Mutating a minibinder against a bacterial nucleotidyltransferase

The starting design is a helical minibinder of 94 residues, set against an adenylyltransferase/cytidyltransferase family protein from Gammaproteobacteria.

Target: MIIGYTSGVYDLFHVGHVNLLRNAKAMCDKLVVGVTVDELVSYKGKQPVIPYHERIEVVRSCKYVDVAIPQNNMDKAASAQKNHASYLFVGDDWYETDKWKEHEADLAKVDCKVIYFPYTKGTSSSLINETLIKLRG

Starting binder: MSEEERREFAEGARRIAEGMDPKELLKLARKFAEHEIARKVAEYFGVSPERAVVFLFNMAENPEQRRAMIEGSKRPKQREVLREALEYAERMAR

Predicted structure:
Amino acid sequence: MIIGYTSGVYDLFHVGHVNLLRNAKAMCDKLVVGVTVDELVSYKGKQPVIPYHERIEVVRSCKYVDVAIPQNNMDKAASAQKNHASYLFVGDDWYETDKWKEHEADLAKVDCKVIYFPYTKGTSSSLINETLIKLRG
Amino acid sequence: MSEEERREFAEGARRIAEGMDPKELLKLARKFAEHEIARKVAEYFGVSPERAVVFLFNMAENPEQRRAMIEGSKRPKQREVLREALEYAERMAR
């Protein structure tokens, strides 16, 4: 059994999230998805539009997600090890960044390989928020 | 190229849409694992050829959404590999 892991905020769930999860599920038998808890998003300097308990429920309902769990910290290698993941999936805008080169090295120590998928242009949480701001004036 | 191969590929694309068990889907995927495009996709992502074929089955579902995703990538090599993969998946699923 090949287990894959991916994590994110999944705020304002849209087709870009679906594409990433669909691509990830093709590469594993079981896809585990960590959904960032509200306090961890706040630590990153942002406030999600939708609270954690609602975001995880939407993610859990996506047909490509086998298990949805809380993400309480940014330790990717620990999350992969705890979930026995052989792959960790992420969007390709992180490819070759110093941060993700470090994550790749840490994940390799627990036999987990990072796979980068393209992001879908168009709909995003940022675009939705910008649109709402413009409409409200 | 054969009509039988196209029929079997289209079967894989249909079964992934129906939520077929991953282990059973991999058995079907093995029939295409030696194909050049499966090896290219597998090498690009660093996965087995069978997983690459499952990814190709996925691309046959809703090809316009897949094309939009691929053309949005800022990475030329990724666009190149995935364009070939999509063209193959569309041809085989027709």
């Amino acid at each position: 059994m090949i287990i894959g892991y991916t994590s994110g905020v999944y705020d304002l769930f849209h087709v870009g999230h679906v594409n990433l999860l669909r691509n990830a599920k093709a590469m594993c038998d079981k896809l585990v998805v960590g959904v960032t808890v509200d306090e961890l998003v706040s630590y990153k300097g942002k406030q999600p539009v939708i609270p954690y308990h609602e975001r995880i429920e939407v993610v859990r309902s996506c047909k490509y997600v086998d298990v949805a769990i809380p993400q309480n910290n940014m330790d990717k290698a620990a999350s992969a090890q705890k979930n026995h993941a052989s792959y960790l999936f992420v969007g390709d805008d992180w490819y070759e960044t110093d941060k993700w080169k470090e994550h790749e090295a840490d994940l390799a120590k627990v036999d987990c390989k990072v796979i980068y998928f393209p992001y879908t242009k168009g709909t995003s949480s940022s675009l939705i928020n910008e649109t709402l701001i413009k409409l409200r004036g | 190229m054969s009509e039988e191969e196209r029929r079997e590929f289209a079967e894989g694309a249909r079964r992934i849409a129906e939520g077929m068990d991953p282990k059973e889907l991999l058995k079907l995927a093995r029939k295409f694992a030696e194909h050049e495009i499966a090896r290219k996709v597998a090498e690009y992502f660093g996965v087995s050829p069978e997983r690459a074929v499952v990814f190709l089955f996925n691309m046959a579902e809703n090809p316009e959404q897949r094309r939009a995703m691929i053309e949005g990538s800022k990475r030329p090599k990724q666009r190149e590999v995935l364009r070939e993969a999509l063209e193959y998946a569309e041809r085989m699923a027709r």

Binder F45, V47 and F55 gather around target M27, with F45 also reaching target I115 and F117. Binder R51 forms a salt bridge with target D29. Farther along, binder M69, Q78 and L82 surround target P118, while R75 lies against target D92 and Y95.

All structures and binding outcomes here are computed predictions, with nothing measured. Each mutant is built from and compared with the incumbent, the best design so far. Mutations always refer to the binder.

1. Problem: I'm deciding whether to order F55T+G72Q+S73K. Is it predicted to bind better or worse than the starting design? Solution: Far worse, with no reliable placement on the target. F55, in helix 4, originally covers target N23 and M27, G72 grazes target K121, and loop residue S73 hydrogen-bonds to target D92. Threonine offers much less nonpolar surface than phenylalanine, though any of the mutations could be responsible.

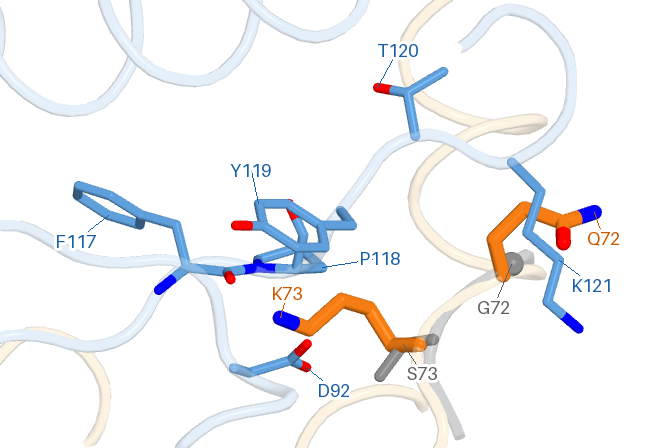
S73K and G72Q overlaid on the earlier pose near target D92, P118 and K121, with old side chains gray, new ones orange and target residues blue. Throughout, dashed lines are the polar contacts of just the one model drawn; the discussion ignores those that don't recur across predictions.

2. Problem: Classify the predicted effect of N58R+E61R on binding as increased, decreased or unchanged. Solution: Sharply decreased. N58, in helix 4, hydrogen-bonds to the backbone of target R22; arginine only brushes that area, and the binder shifts. Position 61 makes no lasting contact either way. Added positive charge near target R22 and K25 may be unwelcome.

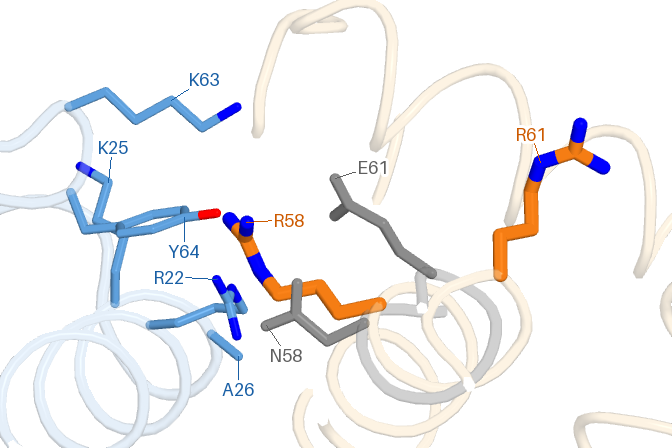
N58R and E61R with target R22, K25, A26 and Y64.

3. Problem: Up, down or flat: modelled binding after M69T+G72Y+Q78H? Solution: Far down. In helix 5, T69 still meets target P118 and Y72 reaches target D92, but H78 in helix 6 lets go of P118. The binder moves, losing the hydrogen bonds from N58 and S73. Tyrosine's bulk in place of glycine may force that movement.

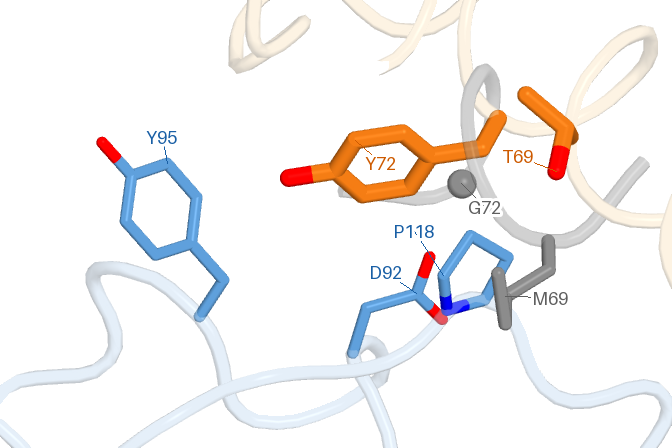
G72Y and M69T near target D92, Y95 and P118, with the old binder overlaid on the new pose.

4. Problem: What would you expect A17L+F45W+E61M to do to binding strength? Solution: Probably weaken it. W45, in helix 3, keeps phenylalanine's contacts and adds a hydrogen bond to the backbone of target Y116. Positions 17 and 61 remain peripheral. Elsewhere, N58 and S73 lose their hydrogen bonds and R75 leaves target D92, so a local gain need not improve the whole interface.

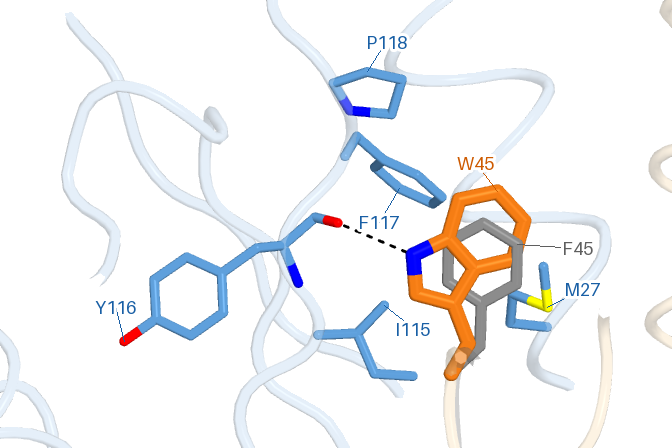
F45W beside target M27, I115, Y116 and F117.

5. Problem: Should I order I16W+R66F, going by predicted binding? Solution: Yes, it is far better and becomes the incumbent. I16, in helix 1, has no steady partner, whereas tryptophan reaches target K25 and A26. In helix 5, R66 sits close to the like charge of target R22; phenylalanine removes that charge and rests against target N23. N58 trades its backbone hydrogen bond for bonds to target R22 and N23. Added burial and relieved repulsion plausibly both help, but their shares cannot be separated.

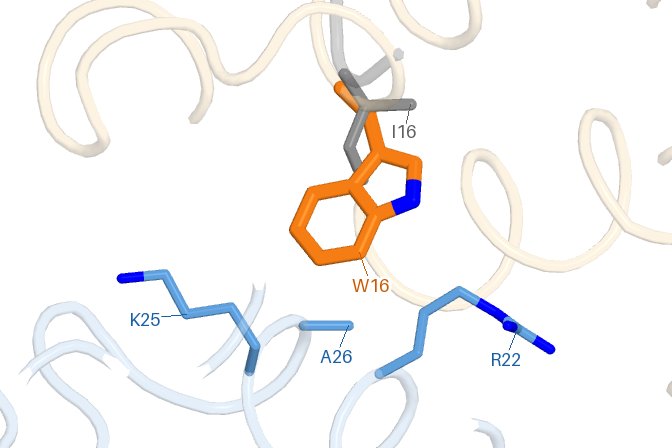
I16W with target R22, K25 and A26.

6. Problem: Is computed binding increased, decreased or unchanged by P22N+F45I+F55W? Solution: Greatly decreased. N22, in helix 2, adds hydrogen bonds to the backbone of target K25 and C28, and W55 adds one to that of target N23. However, I45 barely reaches target M27 and I115 and loses F117. The new polar contacts may not repay the loss of the ring.

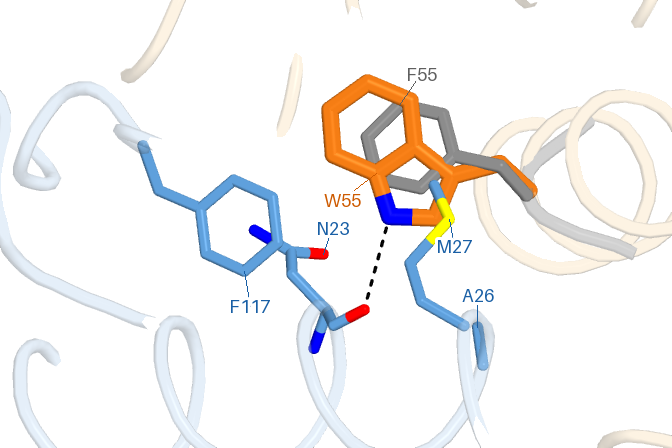
F55W among target N23, A26, M27 and F117.

7. Problem: Does predicted binding go up, go down or stay flat with F45R+R75H+Q78I? Solution: Steeply down, and the complex cannot be modelled with confidence. Arginine brings charge to F45's nonpolar site, a likely cost. The mutant also replaces R75, which in the incumbent forms a salt bridge with target D92, and Q78, a neighbor of target P118.

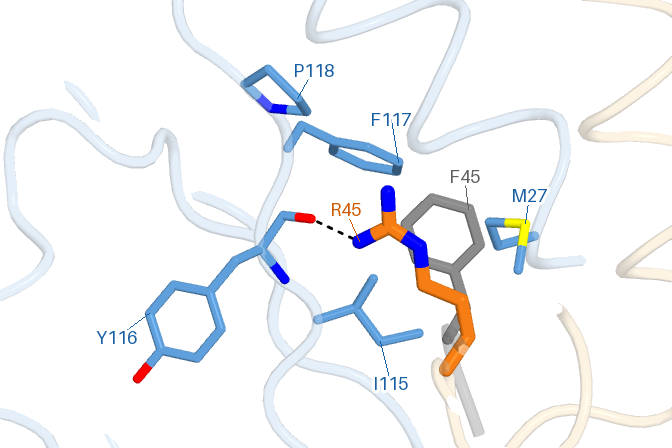
F45R with target M27, I115 and F117.

8. Problem: Kindly tell me what you expect V54E+R75Y+Q78L to do to binding. Solution: Probably weaken it greatly. In helix 4, V54 sits snugly against target A26, which glutamate hardly touches. Y75 stays beside target D92 and Y95 but swaps the salt bridge for a backbone hydrogen bond, while L78 keeps target P118. A carboxylate seems a poor partner for alanine's methyl group.

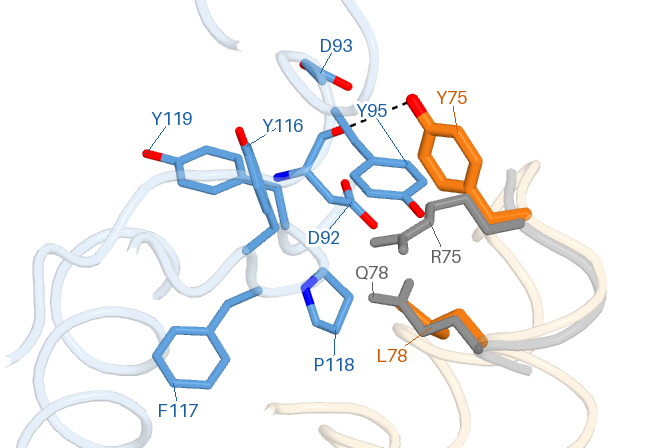
R75Y and Q78L near target D92, Y95 and P118.

9. Problem: If I order E71S+L82R, should I expect better or worse binding? Solution: Much worse. Position 71 stays clear of the target. R82, in helix 6, still contacts target P118, but Q78 loses that proline and R75 loosens against target D92. A long, charged replacement for leucine may unsettle its neighbors.

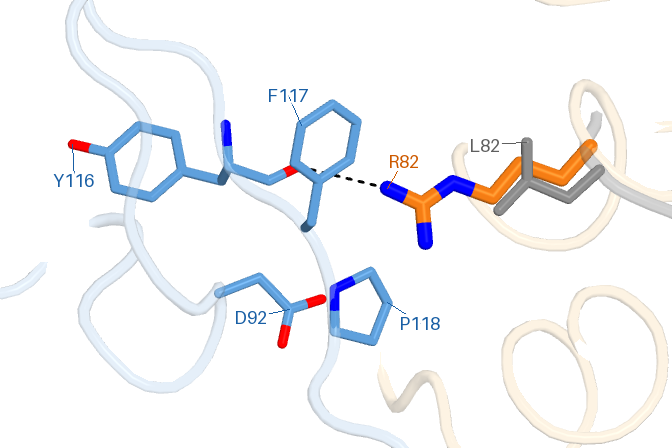
L82R near target D92, F117 and P118.

10. Problem: How would you classify modelled binding after F55L+M69E+S73G? Solution: Strongly decreased. L55 keeps target M27 but gives up N23 and F117. E69 retains target N19 and P118 and hydrogen-bonds to target N23, while position 73 remains marginal. Other hydrogen bonds appear as R75's salt bridge goes. Leucine may be too small to span the site that phenylalanine fills.

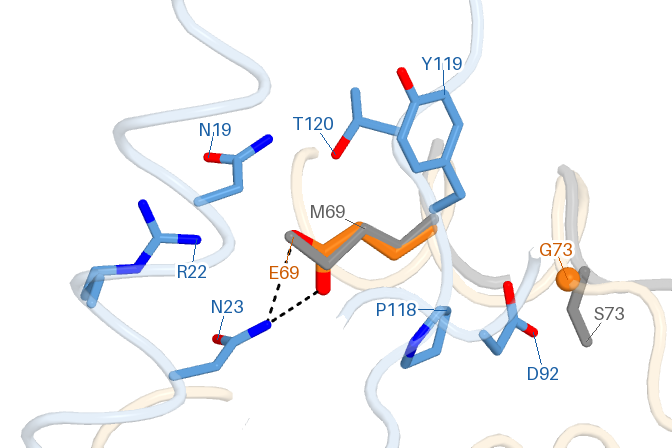
M69E and S73G with target N19, N23, D92 and P118.

11. Problem: Up, down or flat for predicted binding with R51A+F55A+S73E? Solution: Far down, with no trustworthy pose. The incumbent's R51, in helix 4, lies along target I2, M27 and C28 and pairs with D29. Alanines at 51 and 55 presumably hollow out the interface, and E73 could add an acid near target D92.

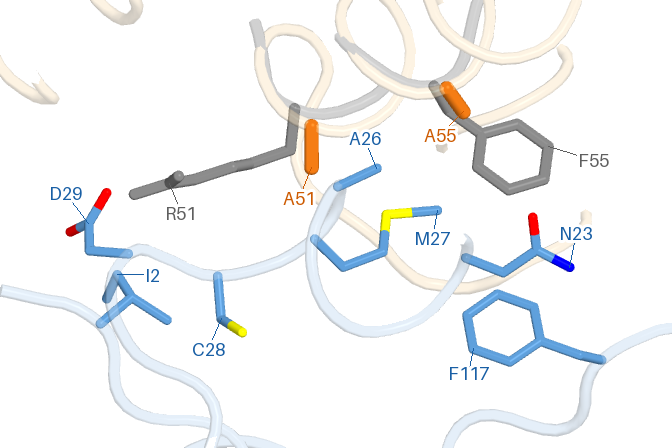
R51A and F55A overlaid on the earlier pose around target M27, D29 and F117.

12. Problem: What is R51K+Q65M+R75Y likely to do to binding strength? Solution: It is predicted to weaken it severely, leaving the binder's placement uncertain. Both replaced arginines form salt bridges in the incumbent, while Q65 in helix 5 only skims target V15, N19 and R22. Lysine keeps the charge at 51 but lacks arginine's flat guanidinium group, which may matter.

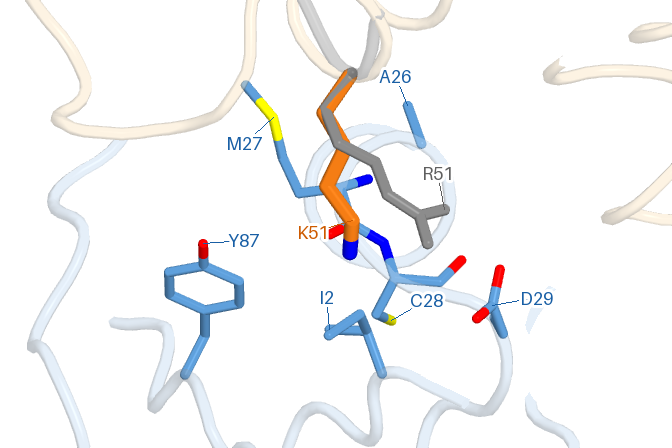
R51K overlaid on the earlier pose beside target I2, M27 and D29.

13. Problem: I'm considering V47P+L82F. Is its predicted binding better or worse? Solution: Far worse. Loop residue V47 touches target M27 and Y87, but proline keeps only Y87, and R51 loses target I2 and C28. F82 also makes less contact with target P118 than leucine does. Staying hydrophobic is apparently not enough without the matching shape.

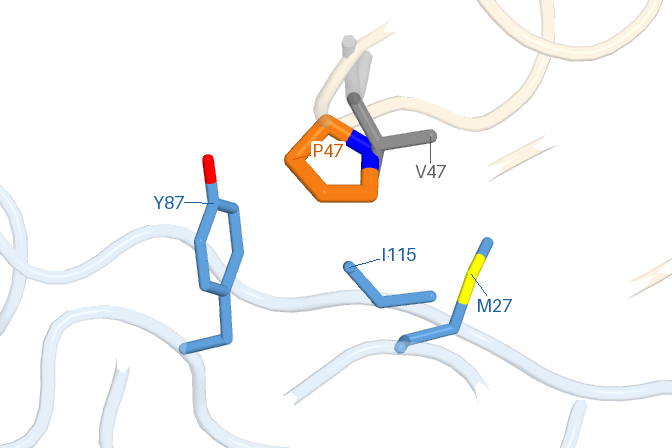
V47P with target M27, Y87 and I115.

14. Problem: Classify computed binding after R51L+F55H as increased, decreased or unchanged. Solution: Heavily decreased, and no dependable pose emerges. Leucine cannot reproduce R51's salt bridge with target D29, and histidine is smaller and more polar than the phenylalanine beside target M27 and F117. Either could undermine helix 4's hold.

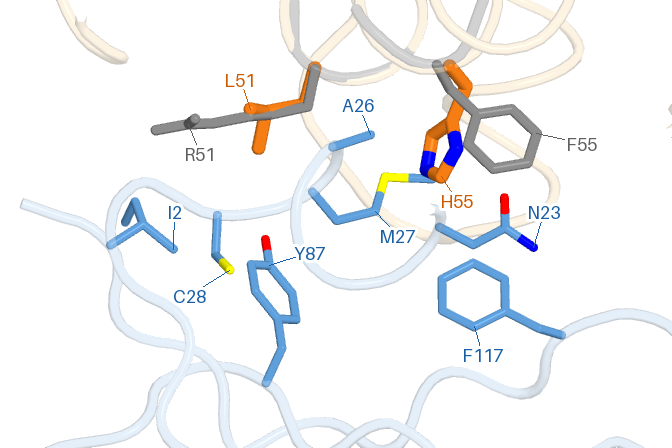
F55H and R51L overlaid on the earlier pose near target N23, M27, C28 and F117.

15. Problem: Which way does modelled binding move after N62Y+R75K, if at all? Solution: A long way down. Loop residue N62 rests against target R22, whereas tyrosine only grazes target N19 and T120. K75 abandons target D92 and Y95 for a salt bridge with target E104. The binder shifts and W16 loses target K25 and A26, so preserving a charge does not guarantee the same fit.

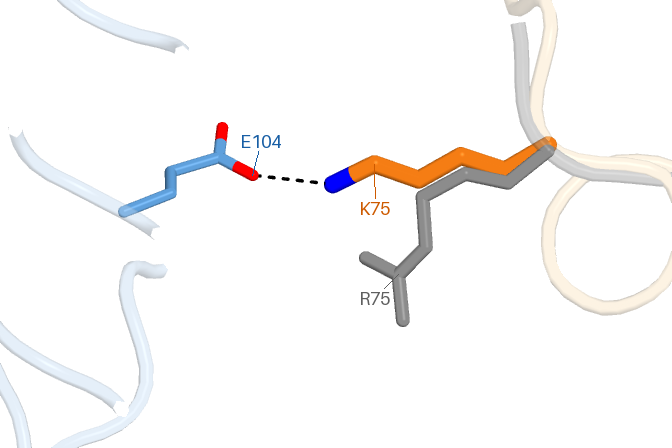
R75K and target E104, with the old binder overlaid on the new pose.

16. Problem: Kindly give your expectation for binding after F45L+M69F+R75S. Solution: Probably much weaker. L45 loses target M27 and F117, and S75 has no stable partner. F69 keeps target P118 but exchanges N19 for Y116 as the pose changes. Like isoleucine earlier, leucine seems unable to cover the surface that a ring reaches from position 45.

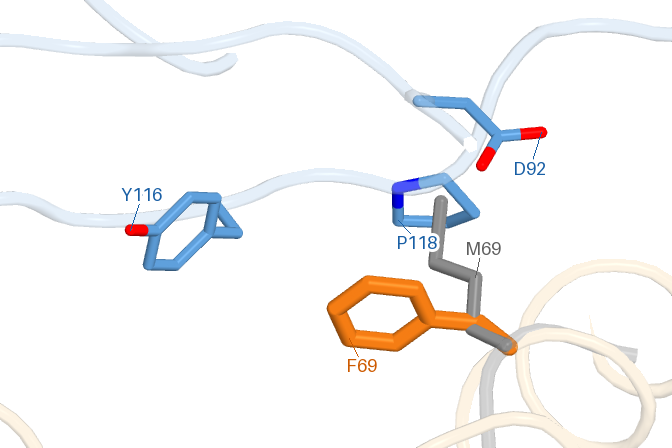
M69F near target Y116 and P118, with the old binder overlaid on the new pose.

17. Problem: Is F45Y+Q65E+F66Q worth ordering on its predicted binding? Solution: Yes, it is better and becomes the incumbent. Y45 preserves the ring's contacts with target M27, I115 and F117. E65 turns a glancing contact into a hydrogen bond with target N19, and Q66 hydrogen-bonds to target N23. The G46 backbone also bonds to target Y87, although R75's salt bridge and N58's bond to target R22 disappear. Polar partners plausibly suit these asparagines, but no mutation is tested alone.

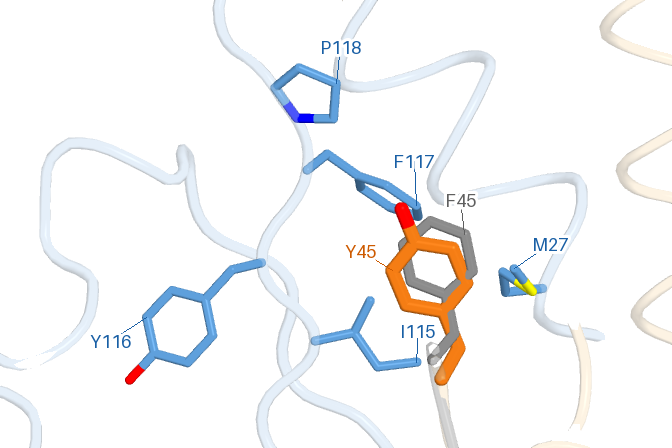
F45Y against target M27, I115 and F117.

18. Problem: Is predicted binding increased, decreased or unchanged with V47F+R51M? Solution: Greatly decreased. F47 keeps target M27 but trades Y87 for I115. M51 retains only target M27, giving up I2, C28 and the D29 salt bridge. Y45 also loses M27 and G46 its hydrogen bond, suggesting that the larger residue at 47 crowds its neighbors.

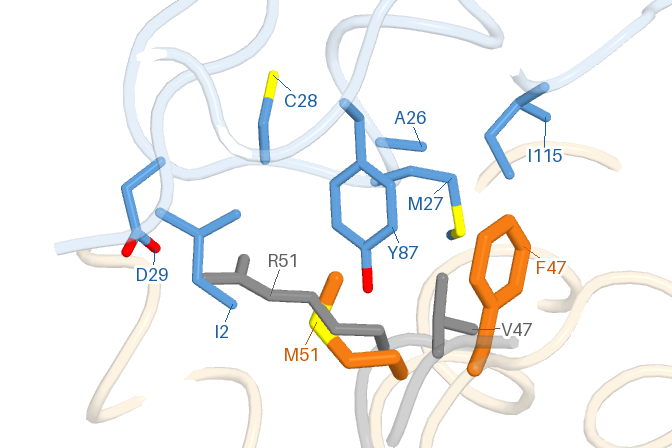
R51M and V47F around target M27, D29, Y87 and I115.

The best design overall is mutant 17, which carries I16W+F45Y+Q65E+R66Q relative to the start and is predicted to bind far better, with a confidently modelled interface.

Final binder: MSEEERREFAEGARRWAEGMDPKELLKLARKFAEHEIARKVAEYYGVSPERAVVFLFNMAENPEEQRAMIEGSKRPKQREVLREALEYAERMAR

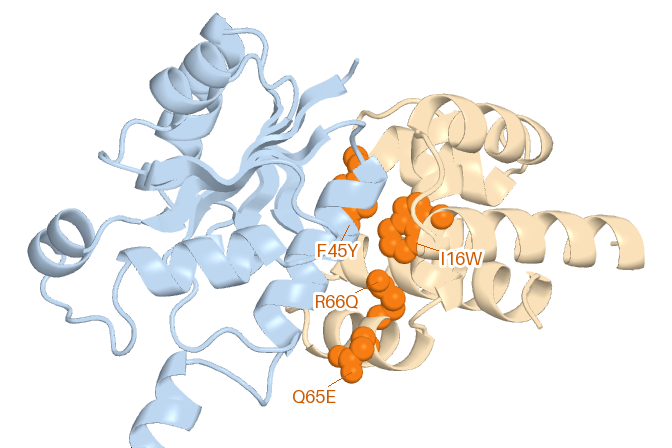
The final complex, with the target pale blue, the binder pale orange and side chains that differ from the start as orange spheres.

What does this target want? Because mutations come in groups, preferences at single positions are inferences. The predictions favor a close-fitting cluster around target M27: tyrosine or phenylalanine at binder position 45, valine at 47 and phenylalanine at 55. They also favor arginine at 51, which combines nonpolar contact with a salt bridge to target D29. Every mutant replacing R51 or F55 fares far worse.

Along the target helix from N19 to A26, the favored binder has tryptophan at 16 and valine at 54 against A26, with N58, E65 and Q66 hydrogen-bonding to the target's asparagines. On the other flank, it keeps M69, Q78 and L82 around target P118, and R75 against target D92 and Y95, even without a salt bridge.

The predictions argue against positive charge near target R22, aliphatic or charged side chains at binder position 45, and giving up well-fitted nonpolar contacts for extra hydrogen bonds.